How can an antibody grip a surface that mixes oily side chains, charged groups and exposed backbone? This site on an N-acetyltransferase domain-containing protein spreads all three across strands, helices and loops. A binder has to fit its shape while making up for the water that any buried polar group loses.

Target sequence: MQIQHQDDAQQGEFFILNDQGDRIAEFNYIWQGPEKFVANHTWVDDSLRGQGVARKLLDAAVEFARQKHVKIVPICSYVEVMFRRDKSLADVAA

Starting antibody Fv: VH: QVQLVQSGAEVKKPGASVKVSCKAFGYTFTDNKIHWVRQAPGQGLEWVGWIFPLNGMTKYAQKFQGRVTMTRDTSISTAYMELSRLRSDDTAVYYCARAGILEYGTGFDVWGQGTMVTVSS VL: DIQMTQSPSSVSASVGDRVTIACRASQDIEDNLNWYQQRPGKAPQLLIYAADNLQSGVPSRFSGSGSGTDFTLTINSLQPEDFATYYCQQLLFDLATFGGGTKLEIK

Computed backbone of the complex, before any changes:
Amino acid sequence: MQIQHQDDAQQGEFFILNDQGDRIAEFNYIWQGPEKFVANHTWVDDSLRGQGVARKLLDAAVEFARQKHVKIVPICSYVEVMFRRDKSLADVAA
Amino acid sequence: QVQLVQSGAEVKKPGASVKVSCKAFGYTFTDNKIHWVRQAPGQGLEWVGWIFPLNGMTKYAQKFQGRVTMTRDTSISTAYMELSRLRSDDTAVYYCARAGILEYGTGFDVWGQGTMVTVSS
Amino acid sequence: DIQMTQSPSSVSASVGDRVTIACRASQDIEDNLNWYQQRPGKAPQLLIYAADNLQSGVPSRFSGSGSGTDFTLTINSLQPEDFATYYCQQLLFDLATFGGGTKLEIK
């Protein structure tokens, strides 16, 4: 299971495909200027439930934000809850 | 003051479509998702879907896939929900609601007044 | 889909009573649980977000508790304005599901 990343300088995503090329997990975001991006949707298919996949997507996005020295605006419900509960993410919370 | 103001009541025949509008006031329209929720007479709340005005992304409840379309016009801070191929059990009050952010969580903190859609032959 | 089971479907109580309303999710939703109050003829109003956080302007006699799959709304010392229908709502991955509602009636 590999997390893939696409970014076209306006928006981007971290995602996982099954063997048929279908998306089964995603973390979507939109750049809002050079200093932050909006995490607008996180989703994991039922087939991946209980494997911590949503957290792995978040961790990838957080590492990306740290490397870029940017902040994440937690519009999607999953990221908002994780930022509320995990203080180790405070350095990337907008 | 933050508020959502919806279009007026509609009466439709089975097979028609309805488009309900939801105009936002008092906040930056592109900052928050807009959810749509309906309530049939005497019944509970049923989620229809959401739109994120910043980029127009949508997600719909499975029940409404193929019949609902959500759009927005950011120049007038207005969200729309269109439901097609109406049938009598689509009779309901349709609400738009703003999902909160940050210290208020993502709960629906502002609701429109509701739009009654009646589908009758 | 995550199903939300709310109980009881109705409850009769008197002013001054304590009432507890339960909500169960079909799978772990962590703290992604909100509570709403709806008075007859009105839009719902947010009471509790993220399981146990009181929305601004909501009286302190309302409280929420729970995490995971089992959640509770408690109303201490009921007031006349509290007779309404209450809904729980999960919002995991921004895909909402409401409970069936609990109608709180005057005894």
């Amino acid at each position: 299971m590999q997390i893939q990343h696409q970014d076209d300088a306006q928006q981007g995503e971290f995602f996982i495909l099954n063997d048929q090329g279908d998306r089964i997990a995603e973390f979507n975001y939109i750049w809002q200027g050079p200093e932050k991006f909006v995490a607008n949707h996180t989703w994991v298919d039922d087939s991946l439930r209980g494997q911590g996949v949503a957290r792995k997507l978040l961790d990838a996005a957080v590492e990306f934000a740290r490397q870029k020295h940017v902040k994440i605006v937690p519009i999607c419900s999953y990221v908002e809850v994780m930022f509320r509960r995990d203080k180790s993410l405070a350095d990337v919370a907008a | 003051q933050v508020q959502l103001v919806q279009s007026g009541a509609e009466v439709k025949k089975p097979g028609a479509s309805v488009k309900v509008s939801c105009k936002a006031f008092g906040y930056t329209f592109t900052d928050n998702k807009i959810h749509w929720v309906r309530q049939a007479p005497g019944q509970g709340l049923e989620w229809v879907g959401w739109i994120f005005p910043l980029n127009g992304m949508t997600k719909y409840a499975q029940k409404f896939q193929g019949r609902v379309t959500m759009t927005r016009d950011t120049s007038i801070s207005t969200a729309y929900m269109e439901l097609s191929r109406l049938r009598s059990d689509d009779t309901a009050v349709y609400y738009c609601a703003r999902a909160g952010i940050l210290e208020y969580g993502t709960g629906f903190d502002v609701w429109g007044q509701g739009t009654m859609v009646t589908v009758s032959s | 889909d995550i199903q939300m089971t709310q109980s009881p479907s109705s409850v009769s109580a008197s002013v001054g009573d304590r009432v507890t309303i339960a909500c169960r999710a079909s799978q772990d939703i962590e703290d992604n649980l909100n509570w709403y109050q709806q008075r007859p003829g009105k839009a719902p109003q947010l009471l509790i977000y993220a399981a146990d956080n009181l929305q601004s302007g909501v009286p302190s006699r309302f409280s929420g508790s729970g995490s995971g799959t089992d959640f509770t709304l408690t109303i201490n010392s009921l007031q006349p304005e509290d007779f309404a229908t209450y809904y729980c709502q999960q919002l995991l991955f921004d895909l909402a599901t409401f409970g069936g509602g609990t109608k709180l009636e005057i005894k």

Every complex described here is a model, and every outcome is a prediction drawn from it, not a measurement. Residues are numbered sequentially along each chain; those marked VH or VL belong to the binder, and all others to the target. Each candidate is made from, and compared with, the best design so far, called the parent sequence.

## Candidate 1

Q: What does VH Leu54→Tyr do in CDR-H2?

A: Computed binding goes down. The leucine rests against target Ile30 and Val38, whereas the tyrosine keeps only Ile30. A broad ring may fit these aliphatic strand residues less well than a branched chain does. The leucine stays.

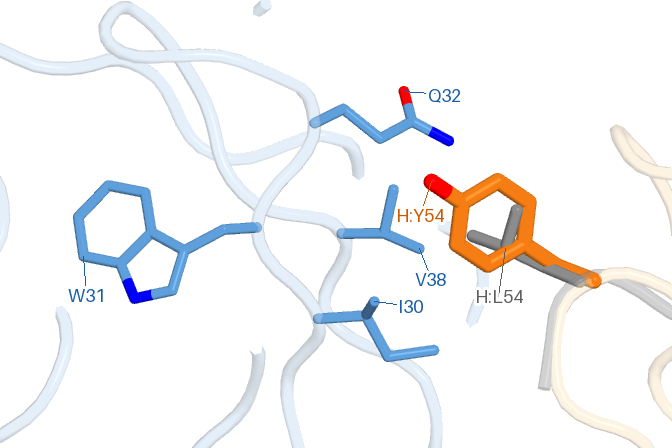
VH Leu54→Tyr, with the old side chain in gray, the new one in orange, and target Ile30, Trp31, Gln32 and Val38 in blue. These views use one predicted model apiece and draw its polar contacts as dashes; the text follows the consensus of the predictions, so the two can differ.

## Candidate 2

Q: How does VH Leu54→Gln/VL Leu92→Pro fare?

A: It is predicted to bind far worse and is dropped. The candidate cannot be placed reliably on the target, so its contacts are unknown. Glutamine puts a polar amide where leucine meets Ile30 and Val38. VL Leu92 has no consistent target partner, but proline could distort CDR-L3. Either swap might be responsible.

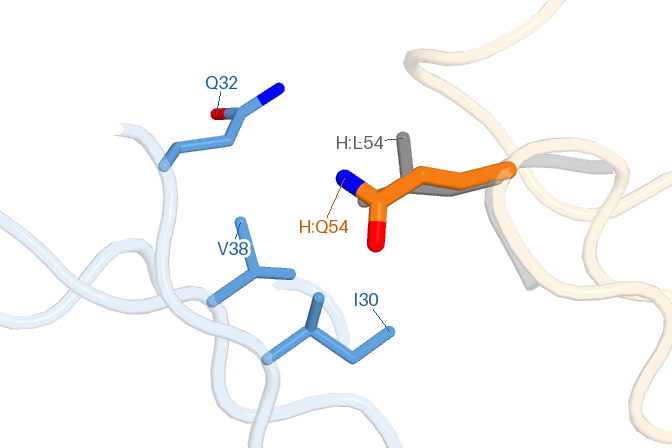
VH Leu54→Gln, overlaid on the parent's pose, beside target Ile30, Gln32 and Val38.

## Candidate 3

Q: What follows from VH Leu102→Val in CDR-H3?

A: Computed binding is about unchanged. The leucine's backbone hydrogen bond to target Arg84 disappears, and the valine only grazes Glu80. That bond seems to contribute little, and the parent sequence stands.

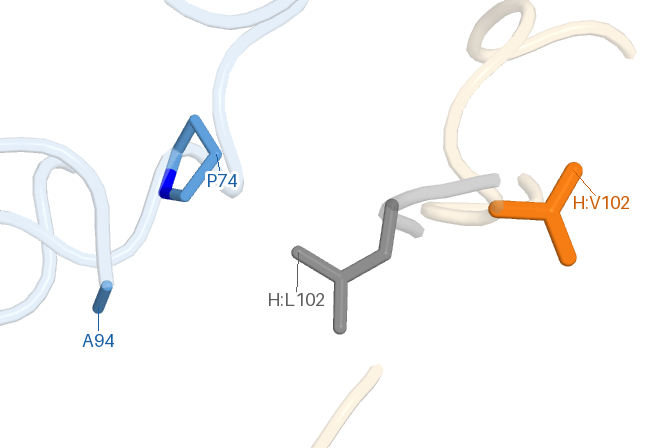
VH Leu102→Val with target Pro74 and Ala94.

## Candidate 4

Q: What happens next door with VH Ile101→Tyr?

A: The swap is predicted to stabilize the complex. Isoleucine lies against target Ile75 alone, while tyrosine also reaches Cys76 and Glu80. VH Lys33 gains a hydrogen bond to the Ile75 backbone, and VH Leu102 loses its bond to Arg84. The larger ring plausibly covers this loop and the adjoining helix more fully. VH Tyr101 enters the parent sequence.

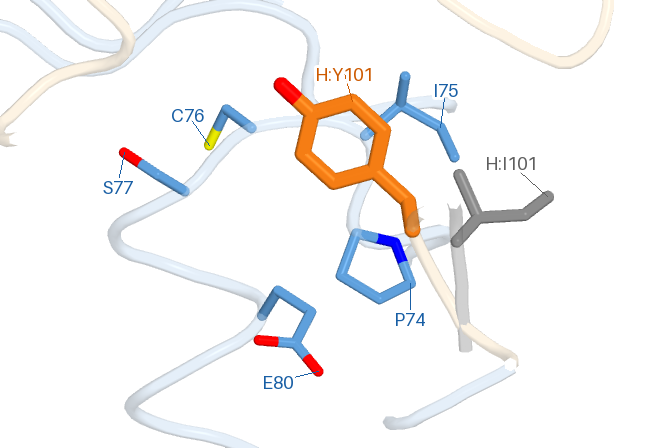
VH Ile101→Tyr with target Pro74, Ile75, Cys76, Ser77 and Glu80.

## Candidate 5

Q: What is the effect of VL Phe93→Val in CDR-L3?

A: Computed binding goes down sharply. The phenylalanine nestles among target Thr42, Trp43, Val44, Arg49, Ala54 and Tyr78, and its backbone hydrogen-bonds to Ser77. With valine, no dependable arrangement of the complex emerges. Valine is probably too small to fill that space, and the phenylalanine remains.

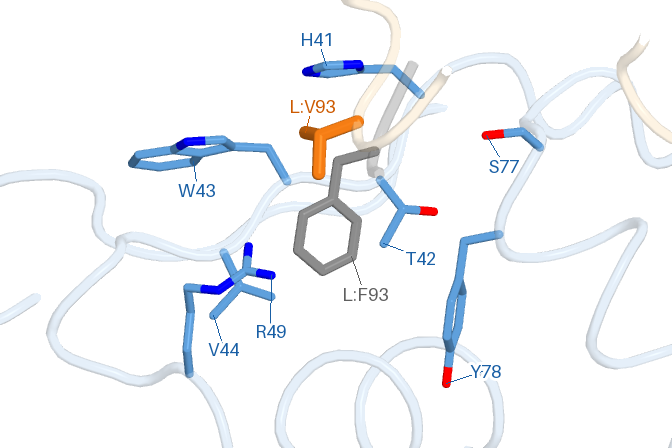
VL Phe93→Val among target residues including Thr42, Trp43, Val44, Arg49 and Tyr78.

## Candidate 6

Q: How does VH Tyr101→Thr compare?

A: This candidate is expected to be a weaker binder. Tyrosine's packing against target Ile75, Cys76 and Glu80 dwindles to faint contact with Ile75 and Glu80. VH Lys33 now leans on Ile75 but loses its hydrogen bond to that backbone. Like the original isoleucine, threonine is beta-branched and seems to lack the ring's reach. Tyrosine is kept.

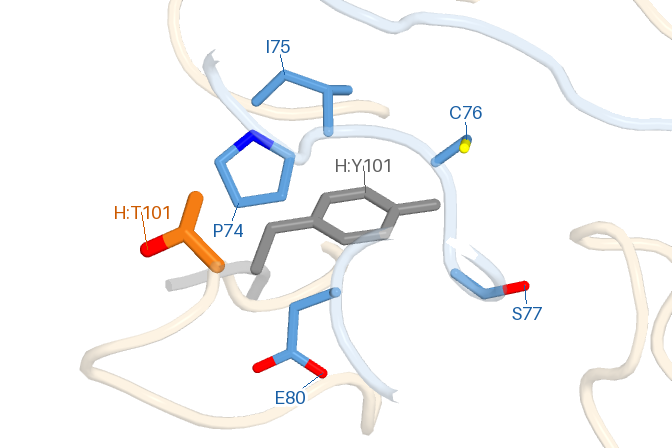
VH Tyr101→Thr with target Pro74, Ile75, Cys76, Ser77 and Glu80.

## Candidate 7

Q: What comes of VH Met57→Glu/VL Asn32→Ala?

A: The pair is strongly disfavored by the calculation and is set aside. Methionine's packing on target His41 gives way to a glutamate hydrogen bond with Asn40, and alanine loses asparagine's light touch on Ser77 and Val81.

Other contacts shift too. VH Tyr101 trades Cys76 for Pro74, VH Leu102 leaves Pro74, VH Tyr104 engages Arg84, and VH Lys33 loses its bond to Ile75. The cost of partly burying a carboxylate may contribute, but neither swap is tested alone.

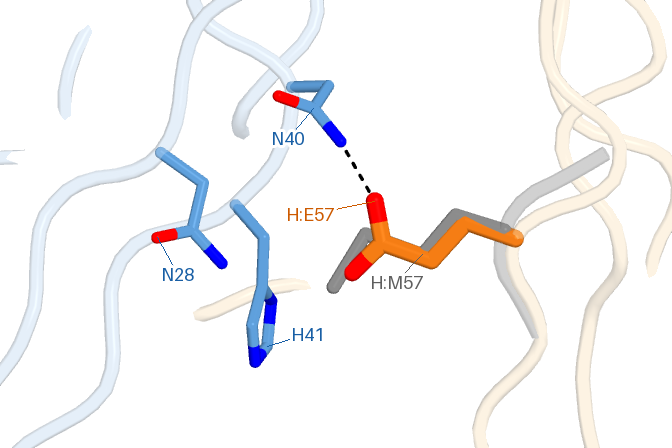
VH Met57→Glu with target Asn28, Asn40 and His41.

## Candidate 8

Q: What does VH Thr106→Gly/VL Asp31→Ile do?

A: Computed binding goes up, and both swaps are carried forward. In this parent the aspartate only skims target Val81 and Arg85, whereas isoleucine settles against both. Glycine gives up threonine's contacts with Ser77 and Glu80, and VH Tyr101 also leaves Glu80. Added nonpolar packing on the helix could help, as could a less crowded CDR-H3; this candidate cannot separate the two.

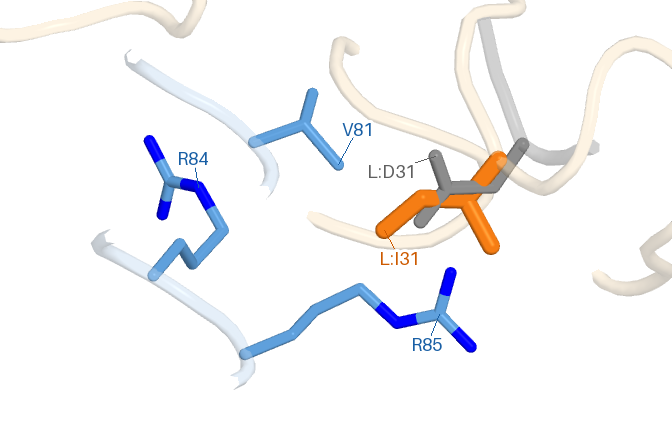
VL Asp31→Ile with target Val81, Arg84 and Arg85.

## Candidate 9

Q: How does VL Asn32→Ile in CDR-L1 turn out?

A: It is predicted to bind better. Asparagine merely brushes target Ser77 and Val81, but isoleucine packs against both, and VL Asp94 gains a hydrogen bond to Ser77. A nonpolar side chain of this size seems to suit the helix face, which the earlier alanine fails to engage. VL Ile32 joins the parent sequence.

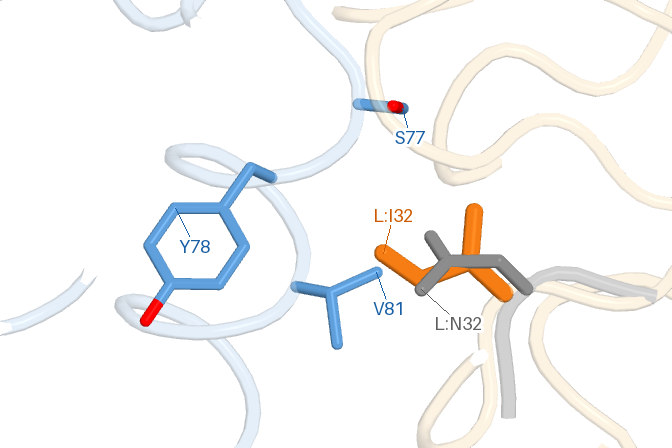
VL Asn32→Ile with target Ser77, Tyr78 and Val81.

## Candidate 10

Q: What is the result of VH Tyr101→Ser/VL Glu30→Tyr?

A: The pair is predicted to destabilize the complex greatly and is not kept. Serine loses the ring's contacts with target Ile75, Cys76 and Ser77, and VH Lys33 loses its bond to the Ile75 backbone. The new VL tyrosine lies against Tyr78, where glutamate only grazes Tyr78 and Met82. Candidate 6 makes the missing VH ring a likely cause, though the VL swap may share the cost.

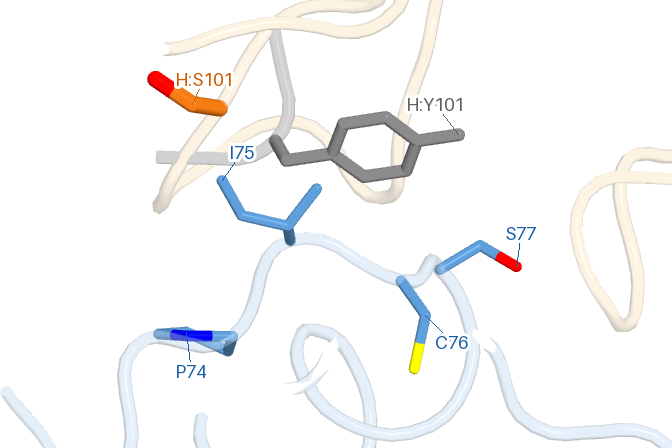
VH Tyr101→Ser with target Pro74, Ile75, Cys76 and Ser77.

## Candidate 11

Q: What happens with VH Gly105→Arg/VL Asp94→Arg?

A: A much weaker binder is expected, with no trustworthy placement on the target. In the parent sequence, which stands, the glycine lightly touches Glu80 and Arg84. The aspartate sits against Cys76 and Ser77, hydrogen-bonding to Ser77 through both backbone and side chain. A long, positive arginine could break that network, while the other could crowd CDR-H3 or repel Arg84.

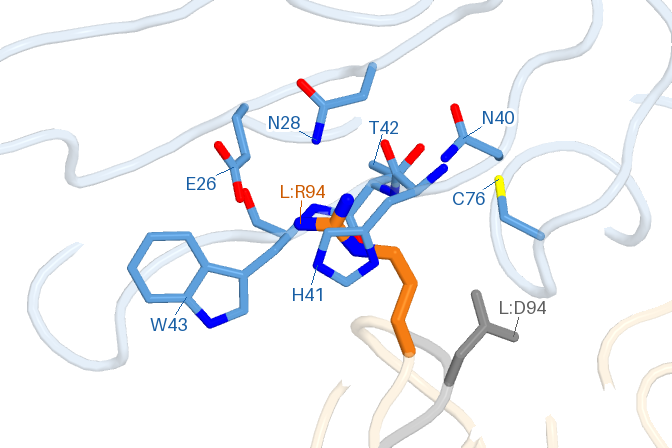
VL Asp94→Arg, overlaid on the parent's pose, with target residues including Asn40, His41, Thr42 and Cys76.

## Candidate 12

Q: How does VH Lys33→Tyr/VL Ile31→Gln fare?

A: Computed binding goes down steeply, so neither swap is adopted. Tyrosine keeps lysine's hydrogen bond to the target Asn40 backbone and its packing on Ile75, but not the bond to the Ile75 backbone. VH Trp50 and VH Lys59 lose His41, and VH Phe52 loses Val38. Glutamine replaces isoleucine's packing on Val81 and Arg85 with a hydrogen bond to Arg85. The bulky ring may push CDR-H2 away from the strands, although its effect is not isolated.

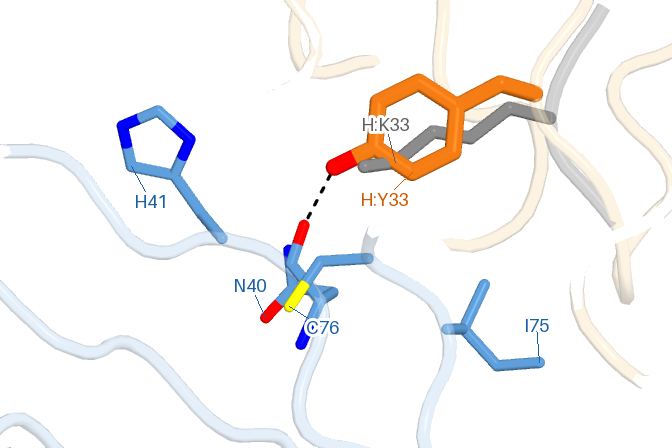
VH Lys33→Tyr with target Asn40, His41, Ile75 and Cys76.

## Candidate 13

Q: What follows from VH Lys33→Trp/VL Phe93→His?

A: This candidate is predicted to bind far worse and is discarded. Its position on the target is too uncertain to assign contacts. Tryptophan is unlikely to reproduce lysine's bridge between the Asn40 and Ile75 backbones. Histidine is smaller and more polar than the phenylalanine lodged by Trp43, Val44 and Tyr78. Either change, or both, could account for the drop.

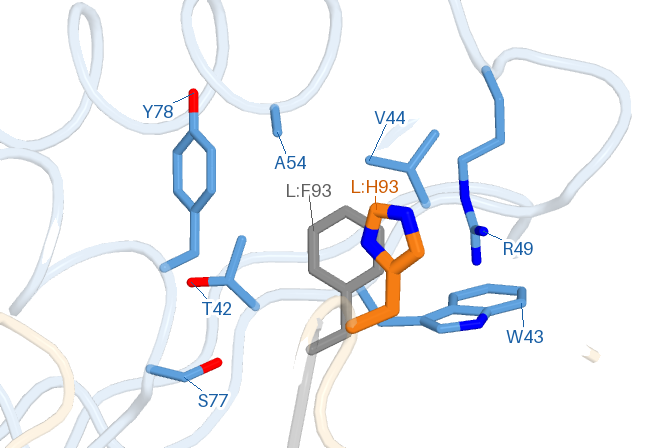
VL Phe93→His, overlaid on the parent's pose, with target residues including Trp43, Val44, Ala54 and Tyr78.

## Candidate 14

Q: What does the reversion VL Ile31→Asp do?

A: Computed binding stays about level, even though packing on target Val81 and Arg85 fades to a light touch. Those contacts appear dispensable here. This hints that VH Gly106 matters in candidate 8, but VL Ile32 has arrived since and might mask the loss. The parent sequence keeps VL Ile31.

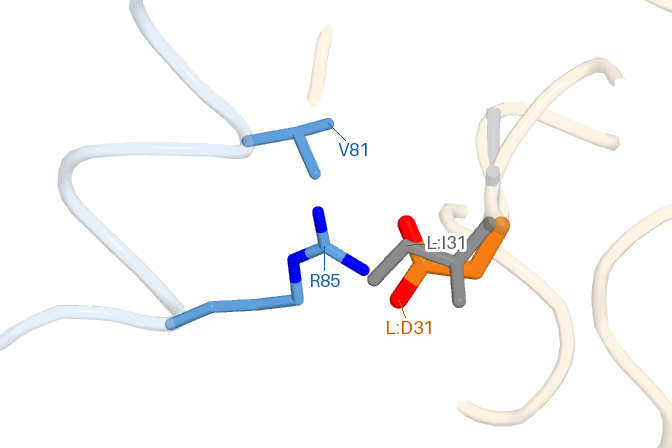
VL Ile31→Asp with target Val81 and Arg85.

## Candidate 15

Q: What is the effect of the framework swap VL Tyr49→Lys?

A: The calculation has no clear preference, and tyrosine stays. Its glancing contact with target Arg84 goes, and lysine finds no lasting partner. VH Gly105 gains a backbone hydrogen bond to Glu80 while VH Leu102 leaves Ile75. These shifts may be minor or may cancel.

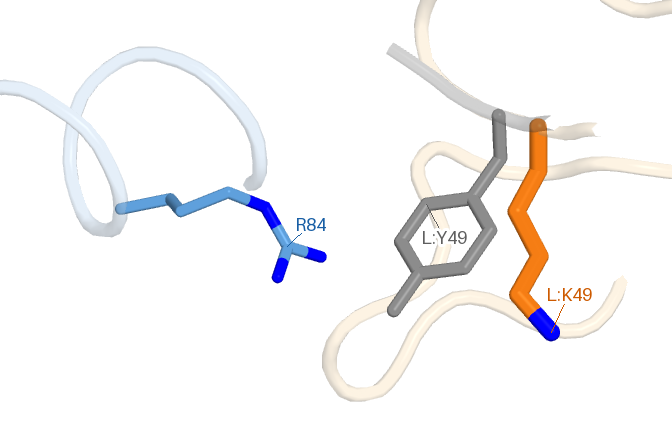
VL Tyr49→Lys with target Arg84.

## Candidate 16

Q: How does VH Glu103→Leu in CDR-H3 compare?

A: It is predicted to bind about as well. Glutamate has no regular contact with the target, and leucine only just reaches Arg84. The position is probably too peripheral for the change in charge to matter, and the parent sequence is unchanged.

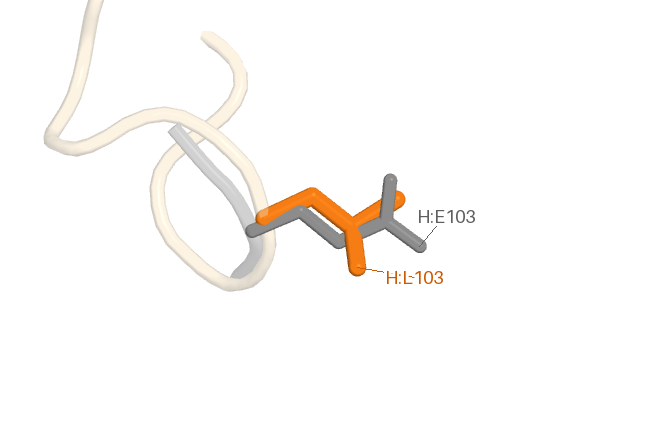
VH Glu103→Leu, with no target residue near enough to be drawn.

## Candidate 17

Q: What comes of VL Tyr49→His?

A: Computed binding hardly moves, and the swap is not taken up. Histidine hydrogen-bonds to target Arg84, which tyrosine only brushes. A bond at the edge of an interface may simply replace one with water, for little net gain.

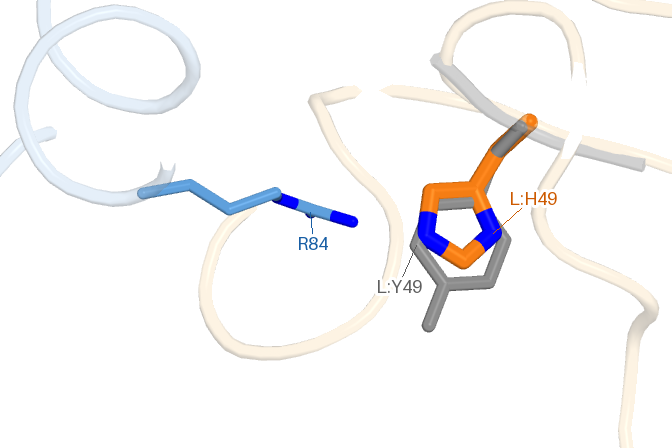
VL Tyr49→His with target Arg84.

## Candidate 18

Q: What happens with VH Tyr104→Gln?

A: The complex is predicted to be about as stable as before. Tyrosine's faint contact with target Arg84 is lost, glutamine makes no steady replacement, and VH Leu102 comes off Ile75. Neither contact seems to carry much weight, and the parent sequence stands.

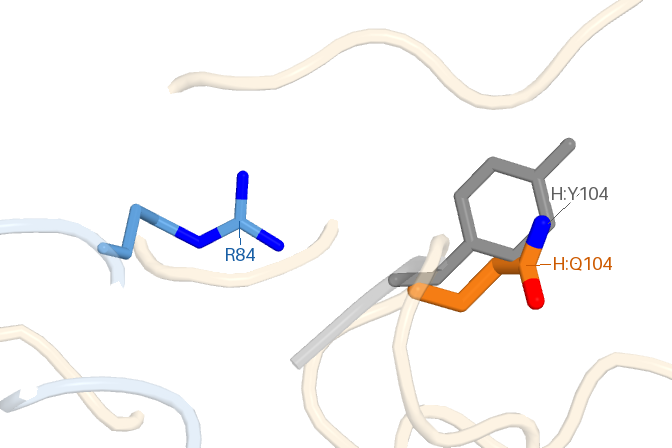
VH Tyr104→Gln with target Arg84.

## The resulting design

The best design overall is candidate 9, which carries VH Ile101→Tyr/VH Thr106→Gly/VL Asp31→Ile/VL Asn32→Ile. It is predicted to bind far better than the starting antibody, and its interface is modeled with confidence.

Final sequence: VH: QVQLVQSGAEVKKPGASVKVSCKAFGYTFTDNKIHWVRQAPGQGLEWVGWIFPLNGMTKYAQKFQGRVTMTRDTSISTAYMELSRLRSDDTAVYYCARAGYLEYGGGFDVWGQGTMVTVSS VL: DIQMTQSPSSVSASVGDRVTIACRASQDIEIILNWYQQRPGKAPQLLIYAADNLQSGVPSRFSGSGSGTDFTLTINSLQPEDFATYYCQQLLFDLATFGGGTKLEIK

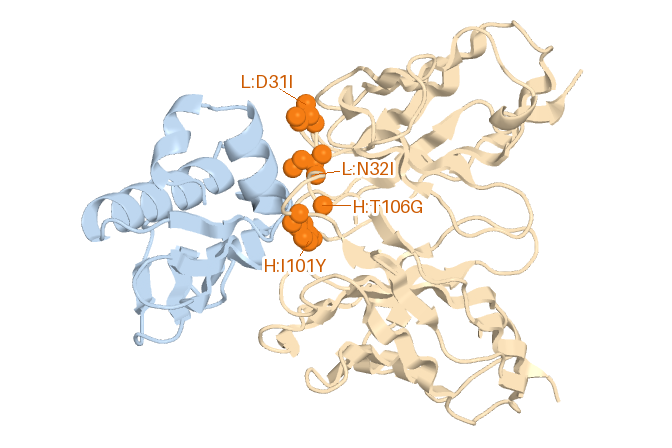
The whole final complex, with the target in pale blue, the binder in pale orange, and side chains that differ from the start as orange spheres.

## What this target wants

The predictions favor aromatic rings at two places: VL Phe93 among target Trp43, Val44, Ala54 and Tyr78, and VH Tyr101 across Ile75, Cys76 and Ser77. They favor branched nonpolar side chains at VL Ile32, against Ser77 and Val81, and at VH Leu54, against Ile30. Single swaps support each of these choices.

The favored design also keeps polar groups that meet the target's backbone. VH Lys33 bridges Asn40 and Ile75, and VL Asp94 holds Ser77. Alongside them, VH Met57 covers His41. All three look worth preserving, though they are changed only in paired swaps. VH Trp50 and VH Phe52 add aromatic packing on the strands but are untested. VH Gly106 and VL Ile31 are favored together, yet aspartate later serves about as well at the VL position.

The calculation disfavors shrinking either key ring or putting tyrosine in place of VH Leu54. It also disfavors the pairs that replace VH Lys33 with an aromatic residue or VL Asp94 with arginine. Single swaps around target Arg84 leave computed binding about level, even when they add a hydrogen bond. What the predictions reward is close packing from Ile75 to Val81, with the surrounding backbone hydrogen bonds intact.